Nanobody edits at a loop tryptophan of FliT

A tryptophan in an acidic loop, flanked by helices, marked this site on the flagellar protein FliT from Pseudomonas sp. PICF141. Nothing here was measured: every structure and every effect on binding is a prediction.

Target sequence, possibly one domain of the protein: MSKLSALIAEARTGLSIQESISETSWEAIATRCRDEEIADIRERIEALKLELASVEEWDGDAQDEINVAISKFSYLLKLASANA

Starting nanobody, numbered sequentially rather than by an antibody scheme: QVQLVETGGGLVQAGGSLRLSCAASGSTSDIRTMGWFRQAPGKEREFVATIRRIGGSTYYADSVKGRFTISRDNGKNMVYLQMHSLKPEDTAIYYCAAFGRIDVLTLSRPTYWGQGTQVTVSS

At the start, binder F37, F47, T50, Y59 and F99 surrounded target W58. Binder R32, R52 and R109 formed salt bridges with target E65, D61, D64 and D59, while aliphatic side chains of CDR3 lay against the helices. Each round was built on the best design so far, the current lead, and compared with it.

Round 1 was F99->Y + L105->Q, for which weaker binding was computed. These CDR3 residues had packed on target W58 and I8, respectively, and the variant had no reliable pose. Both edits added polarity at hydrophobic contacts, a plausible cost, but their effects could not be separated. The starting design remained the lead.

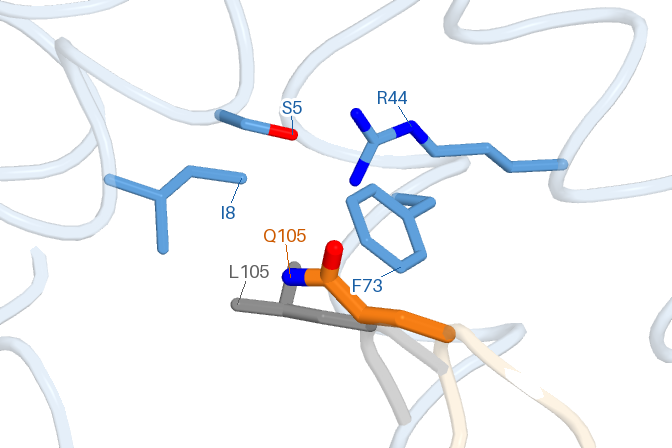
L105->Q with target S5, I8, R44 and F73, showing the old side chain in gray, the new one in orange and target residues in blue. Each close-up shows one of several predicted models, with close polar atoms joined by dashes; the text counts only contacts that most of the models share.

In round 2, Y59->M yielded a binder predicted to grip about as firmly as the current lead. In CDR2, the tyrosine had hydrogen-bonded to target E57 and packed on E57 and W58. Methionine kept the packing but lost that bond, and binder S29 lost its backbone hydrogen bond to target Q18. Packing therefore seemed to matter more here than the hydroxyl. The edit was not kept.

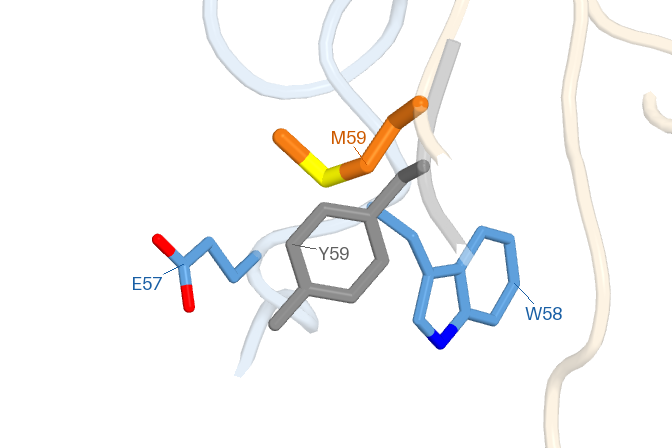
Y59->M with target E57 and W58.

With G55->S in round 3, predicted engagement of the target intensified. Neither residue at this CDR2 position touched FliT consistently. Elsewhere, binder L105 gained packing on target F73, while backbone hydrogen bonds from binder S29 to target Q18, and from binder T33 and R53 to target D61, disappeared. Serine may have restrained the loop, but the contacts gave no clear explanation. This variant became the current lead.

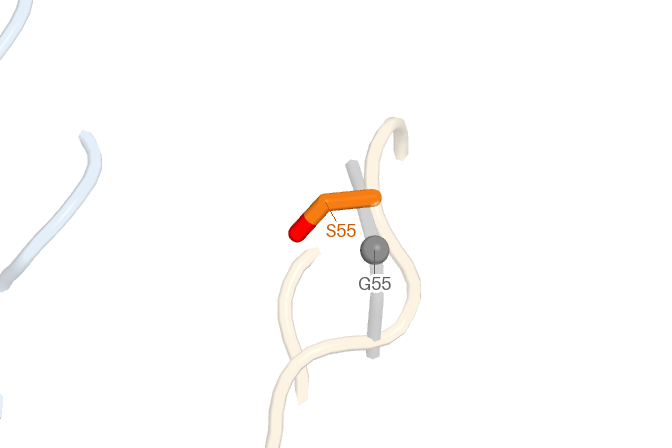
G55->S, with no target residue near enough to be drawn.

Taken together, D30->R + F99->L + R109->Y in round 4 appeared to disfavor binding strongly in the model. D30 in CDR1 had only grazed target I17, but F99 had packed on target W58, and R109 in CDR3 had formed a salt bridge with target D59. No dependable pose emerged. Losing the ring, the ion pair or both could have been responsible, and the edits were dropped.

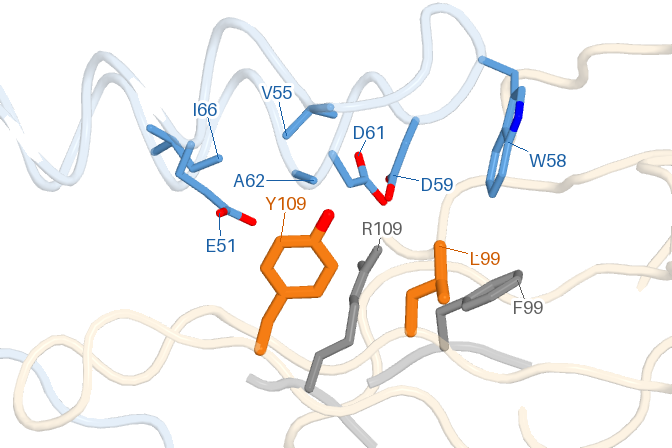
R109->Y and F99->L amid target residues including W58, D59, D61 and I66.

Round 5 tried T28->I + I102->L, and the computed result was tighter binding. Position 28 in CDR1 had no lasting target contact before or after. In CDR3, I102 had packed on target E65 and I66, whereas leucine packed on A62 and I66. Branching farther from the backbone may have suited that nonpolar patch, although neither edit was tested alone. Both entered the current lead.

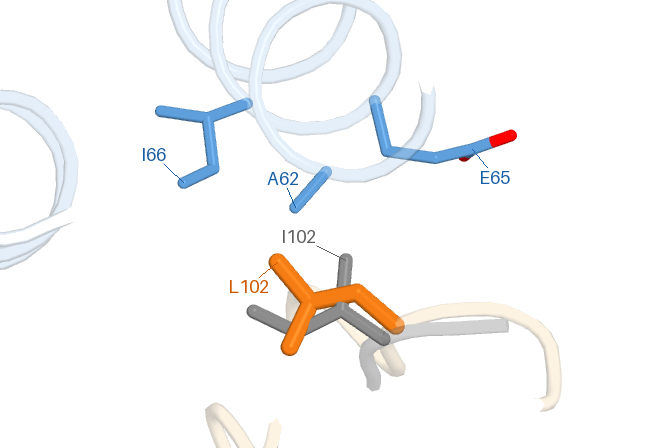
I102->L with target A62, E65 and I66.

In round 6, L102->V gave a binder expected to hold FliT less firmly than the current lead. Valine still touched target A62 but no longer I66, and binder V104 lost its packing on target E65. New packing of binder L107 on target A47 and L48 evidently did not compensate. The shorter side chain probably could not span the patch, and leucine stayed.

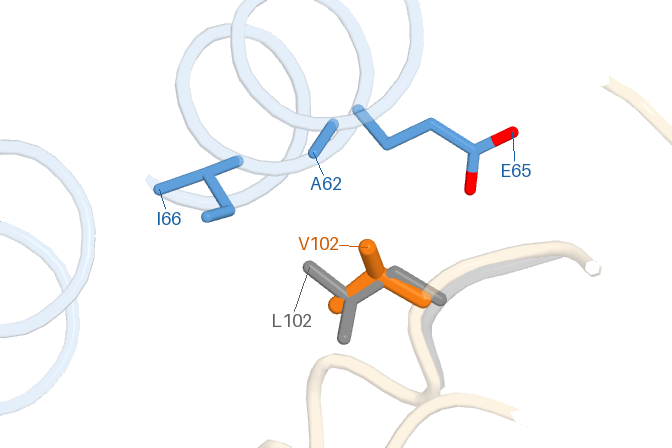
L102->V with target A62, E65 and I66.

For the F99->Y variant of round 7, modelled engagement waned sharply. Phenylalanine had packed on target W58, and with tyrosine the complex could not be placed with confidence. The only addition was a hydroxyl, which suggested that this spot lacked either room or a hydrogen-bond partner for it. F99 was retained.

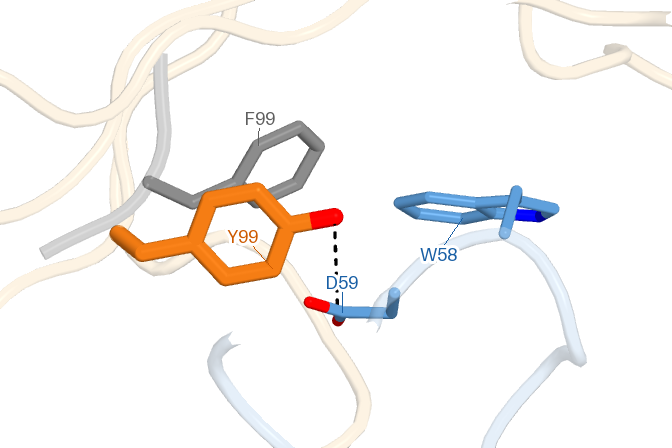
F99->Y with target W58 and D59.

As a set, S29->T + T50->V + P110->F in round 8 appeared to favor binding in the prediction. Position 29 in CDR1 only brushed target Q18 either way, and position 110 in CDR3 stayed without steady contact. In CDR2, T50 had packed on target W58 and hydrogen-bonded to its backbone; valine kept just the packing. A methyl in place of the hydroxyl may have suited the indole, but no single edit could be credited. All three were carried into the current lead.

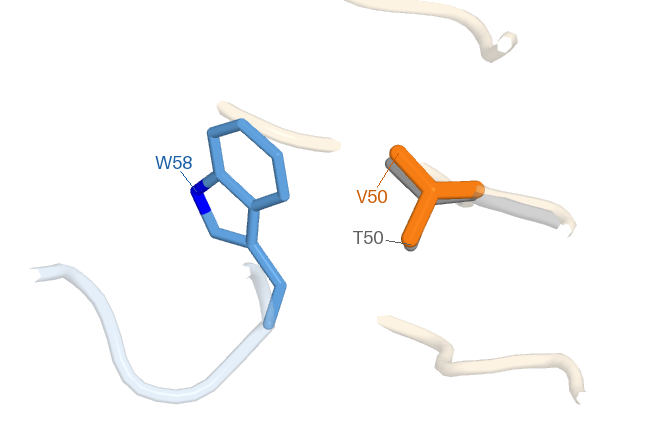
T50->V with target W58.

Round 9 applied L102->V to this new lead, and weaker binding was computed. Again valine kept target A62 and lost I66. Binder R101 also lost its salt bridge with target E65, while binder L107 gained packing on target L48. The repeat supported the idea that position 102 needed enough length to reach I66, and the edit was discarded.

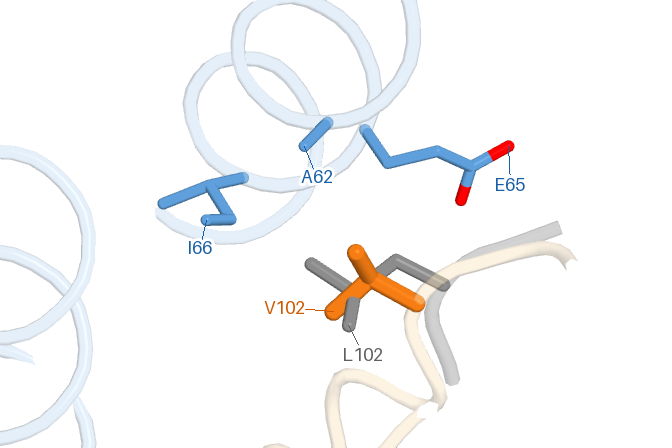
L102->V with target A62, E65 and I66.

In round 10, R52->D + F99->L produced a binder predicted to grip far less firmly than the current lead. R52 in CDR2 had packed on target D61 and formed salt bridges with D61 and D64, while F99 had rested on target W58. The variant found no trustworthy pose. An aspartate facing those carboxylates would be expected to repel them, though the lost ring could also have contributed. Neither edit was kept.

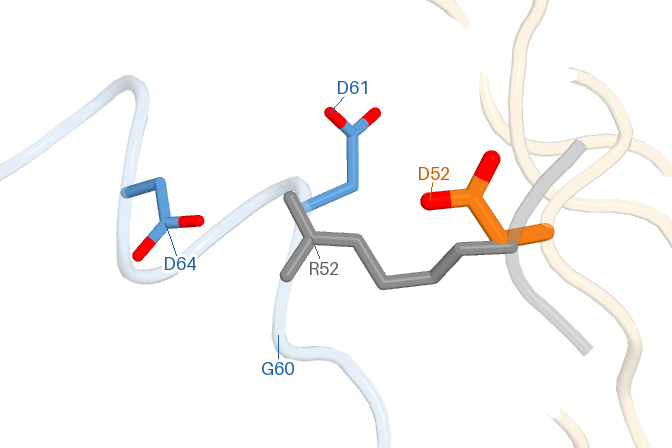
R52->D with target G60, D61 and D64.

With Y59->L in round 11, predicted engagement declined. Leucine packed on target W58 but lost both the hydrogen bond and the packing with E57, and the pose shifted. Binder R32 traded target D61 for a salt bridge with target D59, binder L102 gained contacts with target E65, and binder R52 lost its bridge to target D64. Unlike methionine, branched leucine seemed unable to cover both E57 and W58. Tyrosine stayed.

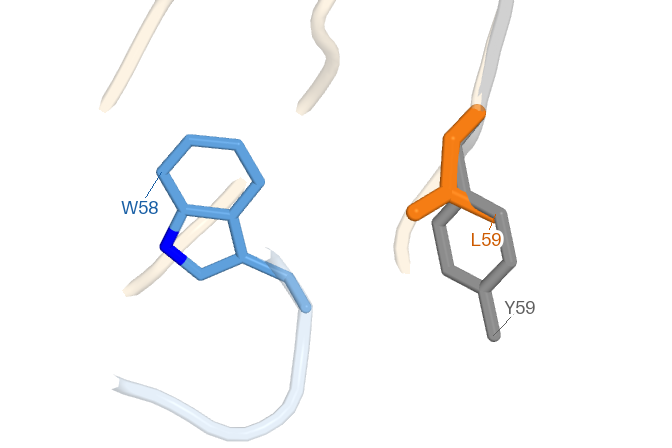
Y59->L with target W58, the old binder laid onto the new pose.

In combination, V50->T + F99->P in round 12 appeared, by computation, to disfavor binding heavily. Both replaced residues had packed on target W58, and no convincing pose remained. Threonine had been compatible with a pose in earlier designs, so suspicion fell mainly on proline, which removes the aromatic ring and constrains the backbone. The lead was unchanged.

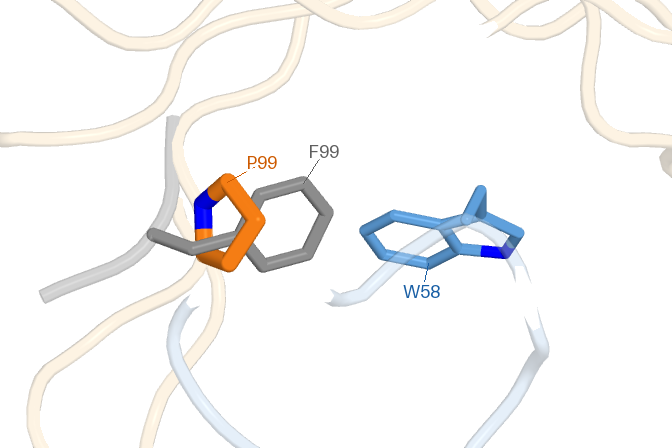
F99->P with target W58, the variant laid onto the earlier design's pose.

Round 13 paired Y59->H + L107->Y, and much weaker binding was computed. Histidine packed on target E57 and W58 without the hydrogen bond, as methionine had. In CDR3, L107 had packed on target E51, and tyrosine added L48; binder L102 also gained packing on target E65. These contacts did not explain so large a loss, and both edits were dropped.

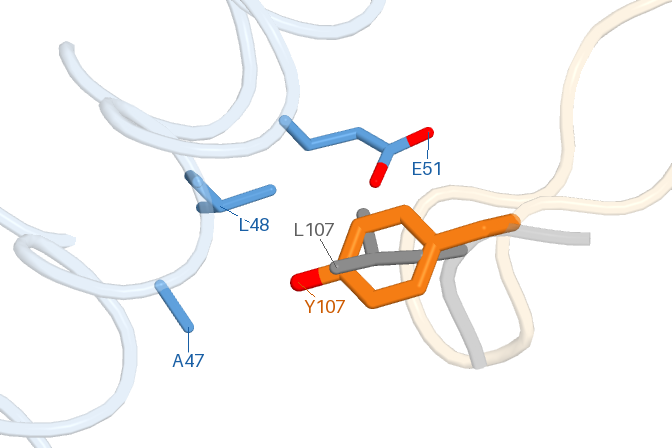
L107->Y with target A47, L48 and E51.

In round 14, T33->I + R52->I yielded a binder with a far looser predicted grip than the current lead. T33 in CDR1 had scarcely reached target D61, whereas isoleucine packed on W58, and binder L107 picked up target L48. But I52 had no stable contact, giving up the arginine's packing and its salt bridges to target D61 and D64. That loss probably outweighed the added packing, and the pair was not kept.

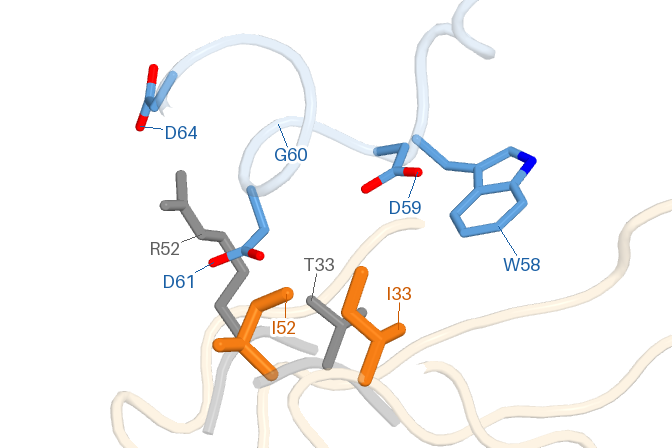
R52->I and T33->I with target W58, D59, G60, D61 and D64.

For R52->P + Y59->D in round 15, modelled engagement fell steeply. Proline lost the arginine's hold on target D61 and D64, although binder S55 gained a hydrogen bond to D64. The new aspartate packed on target W58 but lost E57. Together the edits removed a positive charge and added a negative one beside an acidic surface, a likely penalty. The lead stood.

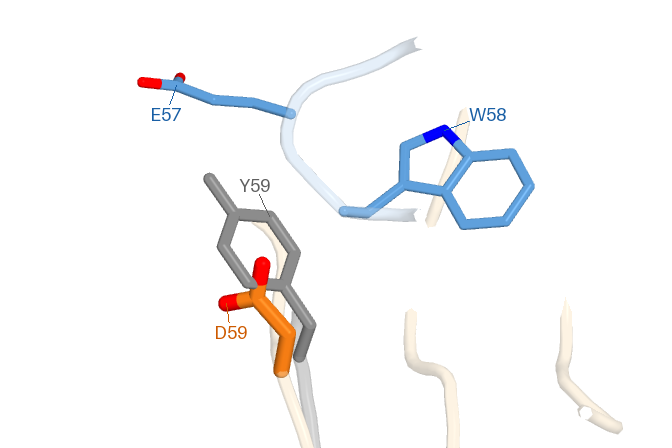
Y59->D with target E57 and W58.

Taken on its own, R52->K in round 16 appeared to disfavor binding in the model. Lysine still packed on target D61 but formed a salt bridge with neither D61 nor D64. Positive charge alone thus seemed insufficient; arginine's longer reach and broad guanidinium group probably let it span the two carboxylates. R52 was retained.

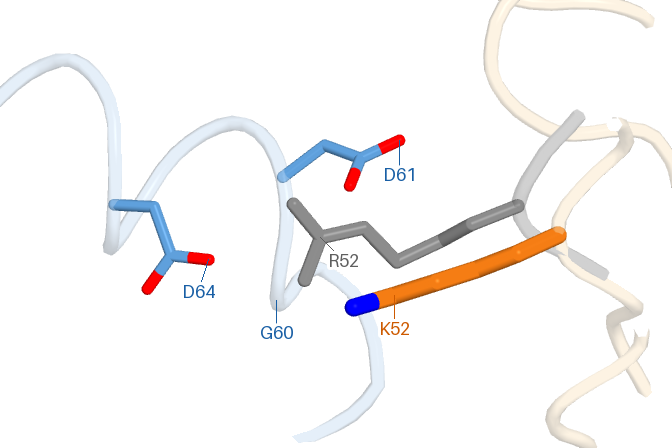
R52->K with target G60, D61 and D64.

Round 17 combined T33->R + Y59->I + V104->W, and the computed binding was far weaker. R33 went beyond threonine's faint contact, packing on target D61 and forming a salt bridge with target D59. I59 lost target E57 and hardly met W58. V104 in CDR3 had packed on target E65 and A69; tryptophan covered W26, V68, A69, K72 and F73 and made a backbone hydrogen bond to R44. The pose shifted: binder L102 gained contacts with target E65, but binder R32 lost target D61, binder R52 lost target D64, and binder R101 came close to the like-charged target R12. The broader contacts apparently came at the expense of charge pairing, and the edits were rejected.

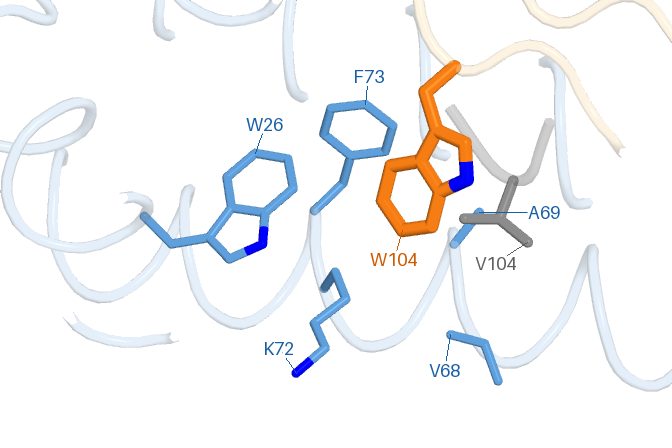
V104->W with target W26, V68, A69, K72 and F73, the old binder laid onto the new pose.

The best design overall was the round 8 variant, carrying T28->I + S29->T + T50->V + G55->S + I102->L + P110->F. It had a confidently modelled interface and was predicted to bind far better than the start.

Final sequence: QVQLVETGGGLVQAGGSLRLSCAASGSITDIRTMGWFRQAPGKEREFVAVIRRISGSTYYADSVKGRFTISRDNGKNMVYLQMHSLKPEDTAIYYCAAFGRLDVLTLSRFTYWGQGTQVTVSS

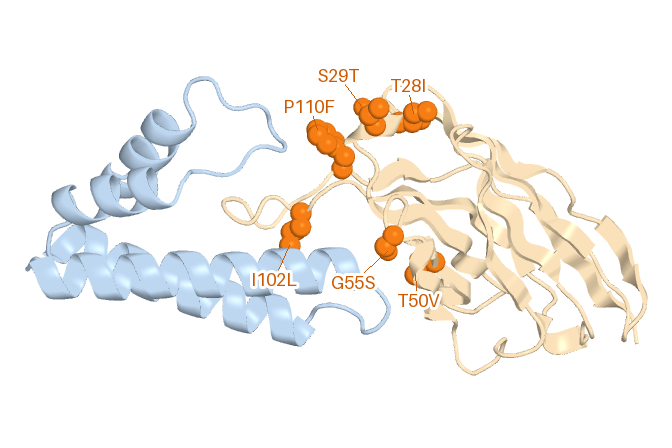
The whole final complex, with the target pale blue, the binder pale orange and side chains that differ from the start as orange spheres.

The predictions favored enclosing target W58 with binder F37, F47, V50, Y59 and F99. Position 99 preferred phenylalanine, with even tyrosine poorly tolerated, and position 59 did best with tyrosine or methionine, which packed on both E57 and W58. The target's acids were met by arginines: R52 at D61 and D64, R32 at D61 and E65, R101 at E65 and R109 at D59, though only R52 was tested alone. Along the helices, the favored design used aliphatic side chains, with L102 on target A62 and I66, V104 on E65 and A69, L105 on I8 and F73, and L107 on E51. Serine at 55 helped without steady contact. The predictions argued against replacing F99 or R52, shortening L102 and putting leucine at 59, and less certainly, since these came only in combinations, against new acids facing the loop or bulky aromatics at 104 and 107.